# Antibody replacements at the surface of a DUF1311 protein

The surface covered by this antibody Fv lies on a DUF1311 domain-containing protein from Rhizobiaceae. It is a mostly helical patch of leucine, alanine, methionine, valine and threonine side chains, together with two aspartates, one in a loop and one in a helix.

Target sequence: MSESTAATRALIFALLAAPLLAGAQTAHAASFDCNKPDLAADEQAICQTPALNDMDVKMVTTFDLLSGLLAMGARGSLQDQQIAWLTKRGECGADLDCLTTAYVARMADLAKVYDGLQRPQ

Starting heavy and light variable domains: VH: EVQLVESGGGLVQPGGSLRLSCAASGFTVSQFRMHWVRQAPGKGLEWVSAISGTGSSTYYADSVKGRFTISRDNSKNTLYLQMNSLRAEDTAVYYCARFTLVPLPDPSDRFVWGQGTLVTVSS VL: DIQMTQSPSSLSASVGDRVTITCQASQDISDKLNWYQQKPGKAPKLLIYDATSLLTGVPSRFSGSGSGTDFTFTISSLQPEDIATYYCQQIFSVSITFGQGTKVEIK

Residues are numbered sequentially along each chain, without an antibody numbering scheme. All structures and effects on binding described here were computed rather than measured.

In the starting model, the heavy chain made the contacts. In CDR-H1, Q31 and F32 lay against target L96, and R33 met target D97. In CDR-H2, G53 and T54 made backbone hydrogen bonds to target D95. In CDR-H3, T100 and L101 hydrogen-bonded to target D97, V102 rested on target L96 and D97, and P103 covered target A51 and M55. Each step was compared with the parent, meaning the best design up to that point.

## Step 1: heavy Q31F

Relative to the parent, heavy Q31F reduced predicted binding. The glutamine had leaned on target L96 and shared a backbone-to-backbone hydrogen bond with it. Phenylalanine might seem a natural partner for leucine, but it could not be placed reliably, so the cause remained unclear. The parent was kept.

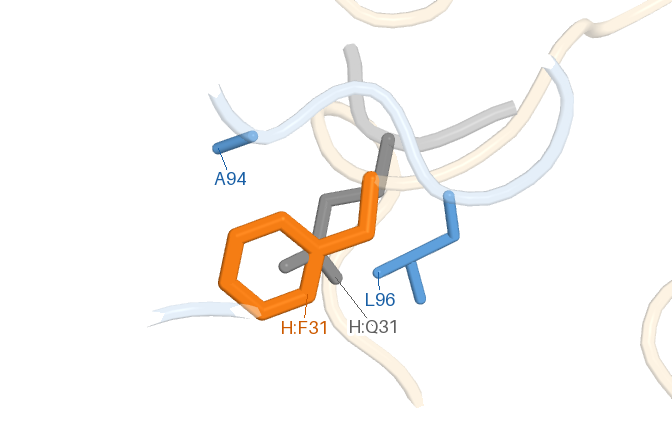
Heavy Q31F near target A94 and L96, with the old side chain in gray, the new one in orange and target residues in blue. In every panel, a dashed line is a polar contact in that particular model; some don't hold up in repeat predictions, and the text doesn't count them.

## Step 2: heavy T100N

When heavy T100N was introduced, modelled binding weakened greatly. The threonine had hydrogen-bonded to target D97, whereas the asparagine had no dependable position. Asparagine can also donate hydrogen bonds, so the reach and branched shape of threonine may have mattered more than polarity alone. Threonine stayed.

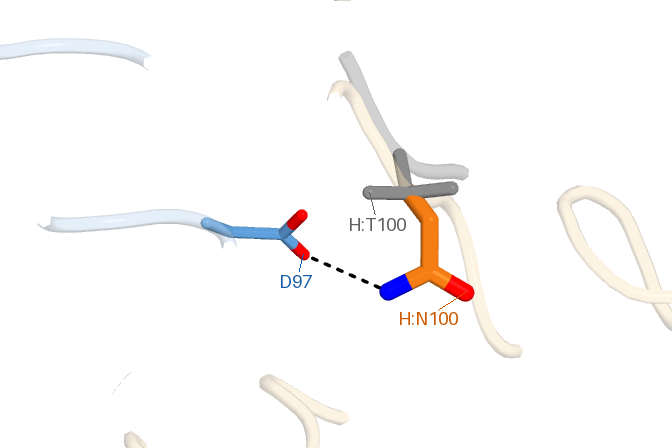
Heavy T100N beside target D97.

## Step 3: heavy T54K + heavy V102H

Heavy T54K + heavy V102H was a probable impairment, by prediction. Heavy T54 had made a backbone hydrogen bond to target D95, and heavy V102 had touched target L96 and D97. Lysine near an aspartate suggests a salt bridge, but the model gave no trustworthy arrangement for either new residue. Neither could be blamed separately, and both were dropped.

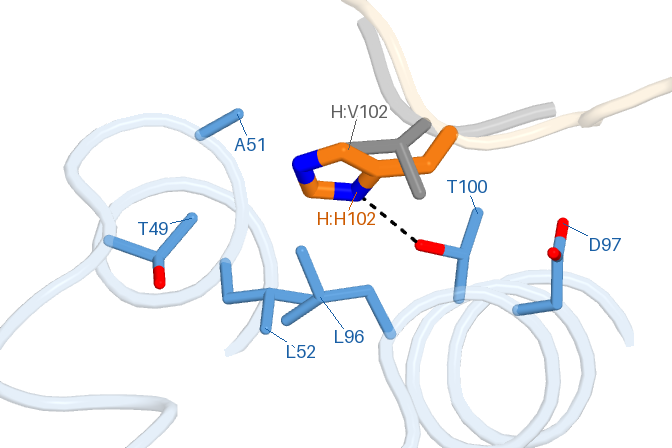
Heavy V102H with target T49, A51, L52, L96, D97 and T100.

## Step 4: heavy Q31Y

Heavy Q31Y was expected to weaken binding and was discarded. The glutamine's contacts with target L96 gave way to an uncertain placement. With phenylalanine and tyrosine faring alike, a reasonable inference was that this CDR-H1 position accommodated an aromatic ring poorly, with or without a hydroxyl.

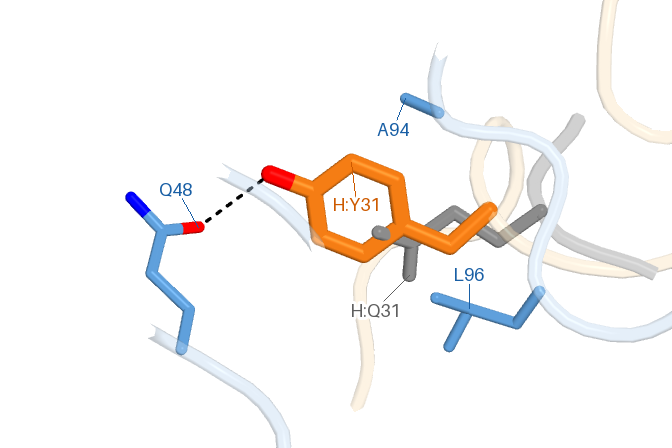
Heavy Q31Y near target Q48, A94 and L96.

## Step 5: heavy V102L + light I96V

The heavy V102L + light I96V variant was predicted to bind more strongly. At heavy 102, valine had rested on target L96 and D97, while leucine reached target T49, L52 and L96. Elsewhere, heavy T54 settled against target D95, and heavy L101 lost its backbone hydrogen bond to target D97.

The longer nonpolar side chain plausibly suited the two target leucines. Light 96, in CDR-L3, made no lasting contact in either form, although an indirect contribution could not be excluded. Both replacements entered the parent.

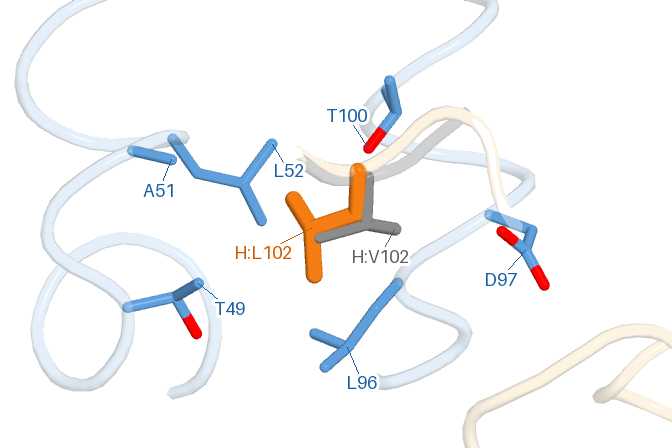
Heavy V102L among target T49, A51, L52, L96, D97 and T100.

## Step 6: heavy T100S + heavy P103V

The computed effect of heavy T100S + heavy P103V was a large reduction in binding. The threonine had bonded to target D97 and the proline had covered target A51 and M55, but neither successor could be positioned with confidence. Serine lacks threonine's methyl group and valine lacks proline's ring, so the pair may have loosened CDR-H3. Their separate effects were unknown, and neither was kept.

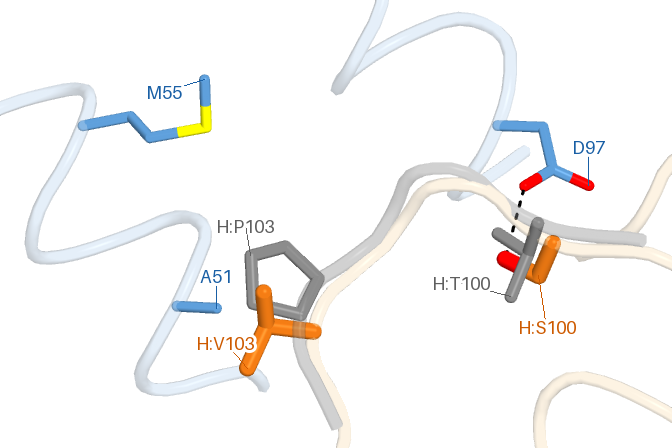
Heavy T100S and heavy P103V with target A51, M55 and D97.

## Step 7: light F92H

With light F92H introduced into the parent, predicted binding improved. This CDR-L3 residue became smaller and more polar, but neither side chain touched the target consistently, so the contacts did not explain the gain. The histidine was carried forward.

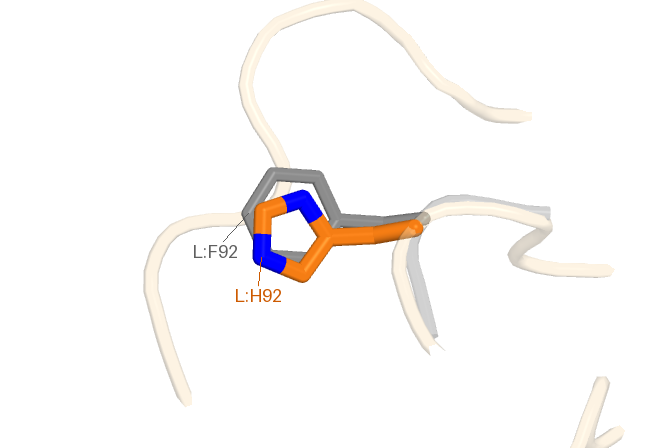
Light F92H, with no target residue close enough to be drawn.

## Step 8: heavy G53H

For heavy G53H, the prediction was a severe impairment. The glycine had made a backbone hydrogen bond to target D95, while the histidine's position was unresolved. Glycine allows close approach and unusual backbone angles, and a bulky ring may have interfered with either. The parent kept its glycine.

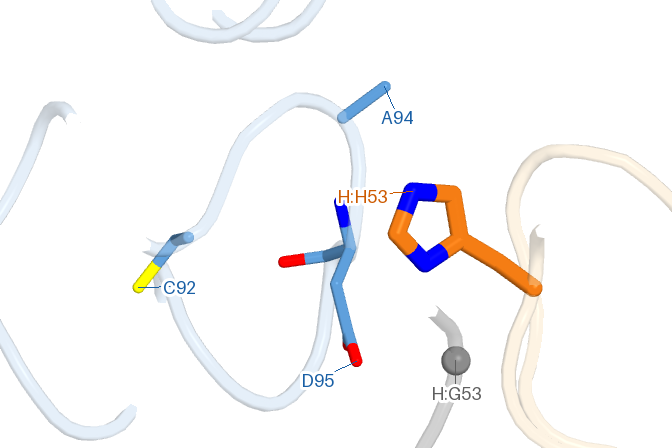
Heavy G53H near target C92, A94 and D95.

## Step 9: heavy L102M

Heavy L102M was expected to weaken binding sharply. Leucine had spanned target T49, L52 and L96. Methionine kept target L96 and met target T100, but gave up the other two. Both side chains are hydrophobic and similar in size, so leucine's branched shape probably fitted this surface better than a flexible, unbranched chain. Leucine remained.

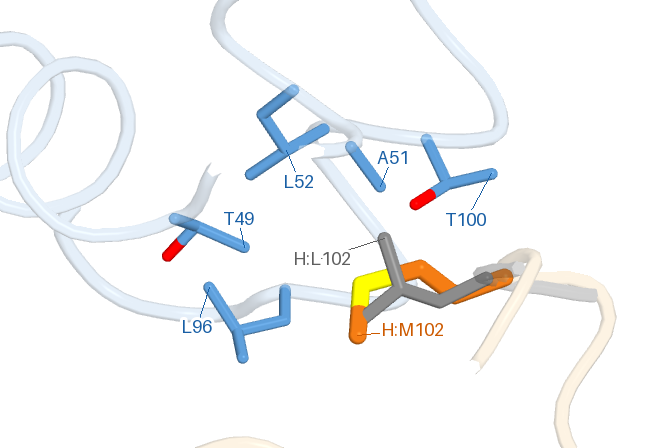
Heavy L102M with target T49, A51, L52, L96 and T100.

## Step 10: heavy T54S + light H92F

As modelled, the heavy T54S + light H92F variant bound less strongly. Serine preserved the backbone hydrogen bond to target D95 but lost threonine's packing against it, perhaps for lack of the methyl group. Light 92 still had no stable contact. However, its replacement undid the gain of step 7, so the decline could not be pinned on the serine. The parent was unchanged.

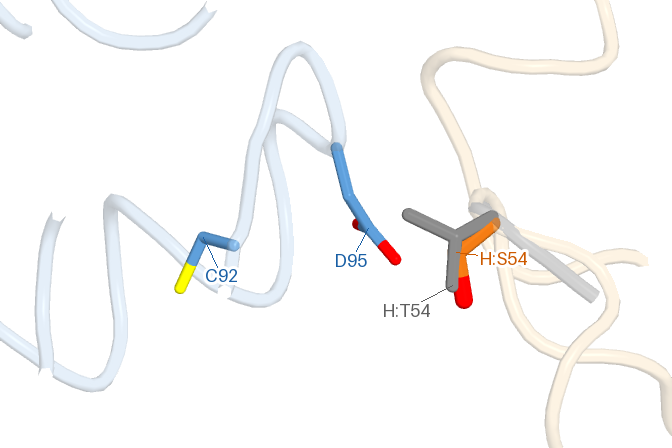
Heavy T54S beside target C92 and D95.

## Step 11: heavy F32L

Compared with the parent, heavy F32L improved computed binding. Leucine lay against target L96 as phenylalanine had, and heavy L102 gained contact with target A51. Meanwhile, heavy Q31 lost its hydrogen bond and packing with target L96, and heavy G53 lost its hydrogen bond to target D95.

The smaller side chain may have let the loops settle into a better overall fit, despite those losses. This variant became the parent.

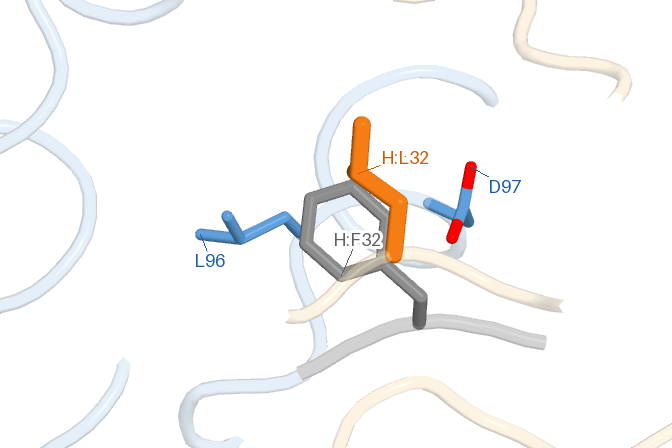
Heavy F32L next to target L96 and D97.

## Step 12: light S93D

Introducing light S93D left predicted binding essentially unchanged. Neither serine nor aspartate at this CDR-L3 position engaged the target steadily, consistent with a charge added outside the interface. Serine was retained.

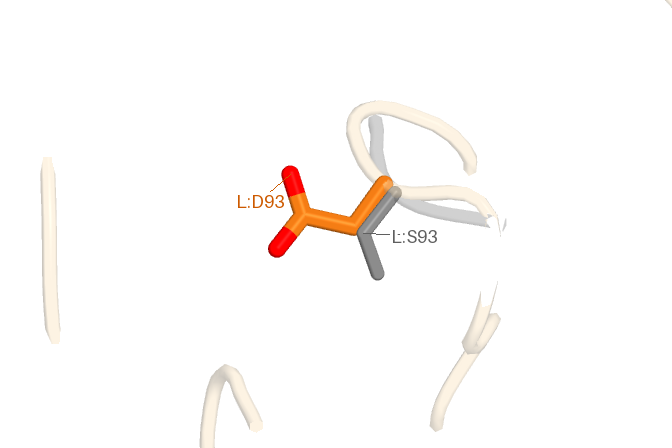
Light S93D, with no target residue near enough to appear.

## Step 13: heavy V29W + heavy L102Q

Heavy V29W + heavy L102Q came out as a major predicted impairment. Heavy V29 in CDR-H1 had only grazed target L96, while heavy L102 had covered target T49, A51 and L52. The model could not locate either new side chain reliably. Tryptophan may have crowded its loop, or the polar glutamine may have suited a largely nonpolar patch poorly. The pair was dropped.

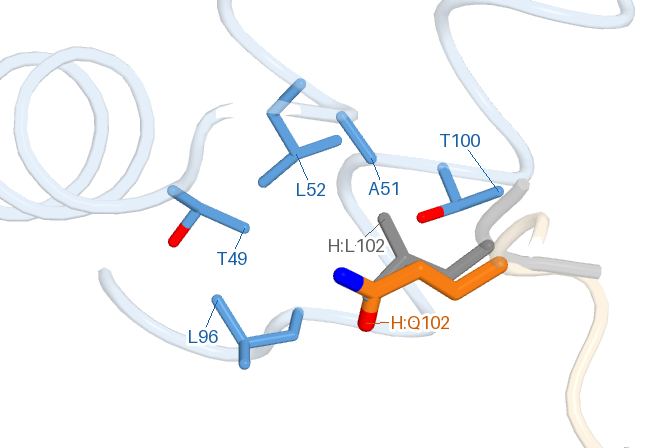
Heavy L102Q with target T49, A51, L52, L96 and T100.

## Step 14: heavy S52H + heavy P103W

Heavy S52H + heavy P103W was expected to weaken binding greatly. In CDR-H2, serine had just brushed target D95, and histidine instead lay against target D97. In CDR-H3, tryptophan kept proline's contact with target A51 but lost target M55. That loss, a less constrained loop or the histidine's bulk could each have contributed. Neither replacement was adopted.

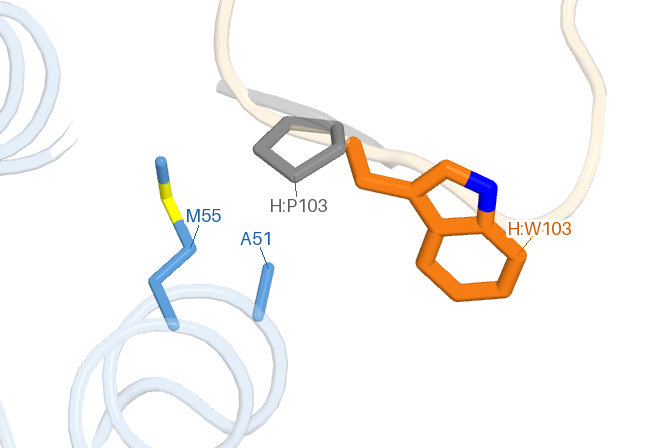
Heavy P103W beside target A51 and M55.

## The final design: heavy F32L + heavy V102L + light F92H + light I96V

The best design was the parent established in step 11. Its predicted binding was far better than that of the start, and its interface was modelled with moderate confidence.

Final sequences: VH: EVQLVESGGGLVQPGGSLRLSCAASGFTVSQLRMHWVRQAPGKGLEWVSAISGTGSSTYYADSVKGRFTISRDNSKNTLYLQMNSLRAEDTAVYYCARFTLLPLPDPSDRFVWGQGTLVTVSS VL: DIQMTQSPSSLSASVGDRVTITCQASQDISDKLNWYQQKPGKAPKLLIYDATSLLTGVPSRFSGSGSGTDFTFTISSLQPEDIATYYCQQIHSVSVTFGQGTKVEIK

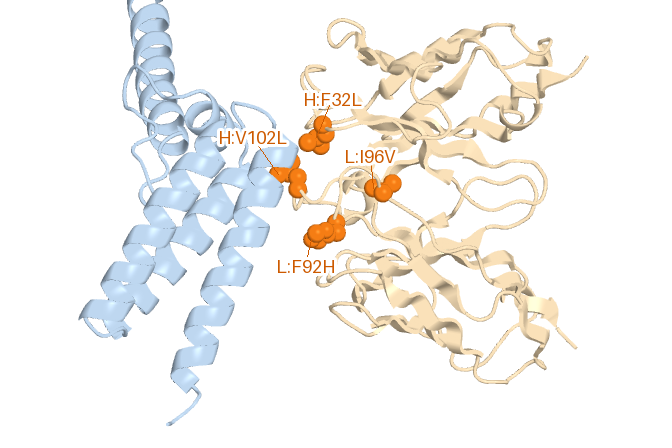
The final complex, with the target in pale blue, the binder in pale orange and side chains that differ from the start as orange spheres.

## What this target wants from a binder

The predictions favored an interface carried by CDR-H1 and CDR-H3, with modestly sized nonpolar side chains on the helical patch. Heavy L32 lay on target L96, heavy L102 on target T49, A51 and L52, and heavy P103 on target A51 and M55. The polar anchor was target D97, which received a hydrogen bond from heavy T100 and both packing and a backbone hydrogen bond from heavy R33, a residue that was never varied. Away from the contacts, histidine was preferred to phenylalanine at light 92.

The predictions argued against phenylalanine or tyrosine at heavy 31, histidine in place of heavy G53, asparagine at heavy 100 and methionine at heavy 102. Polar residues at heavy 102 and replacements of heavy T54 or P103 also fared poorly, although only in pairs. Overall, they favored keeping heavy 53 small, a threonine at heavy 100, a proline at heavy 103 and leucines at heavy 32 and 102.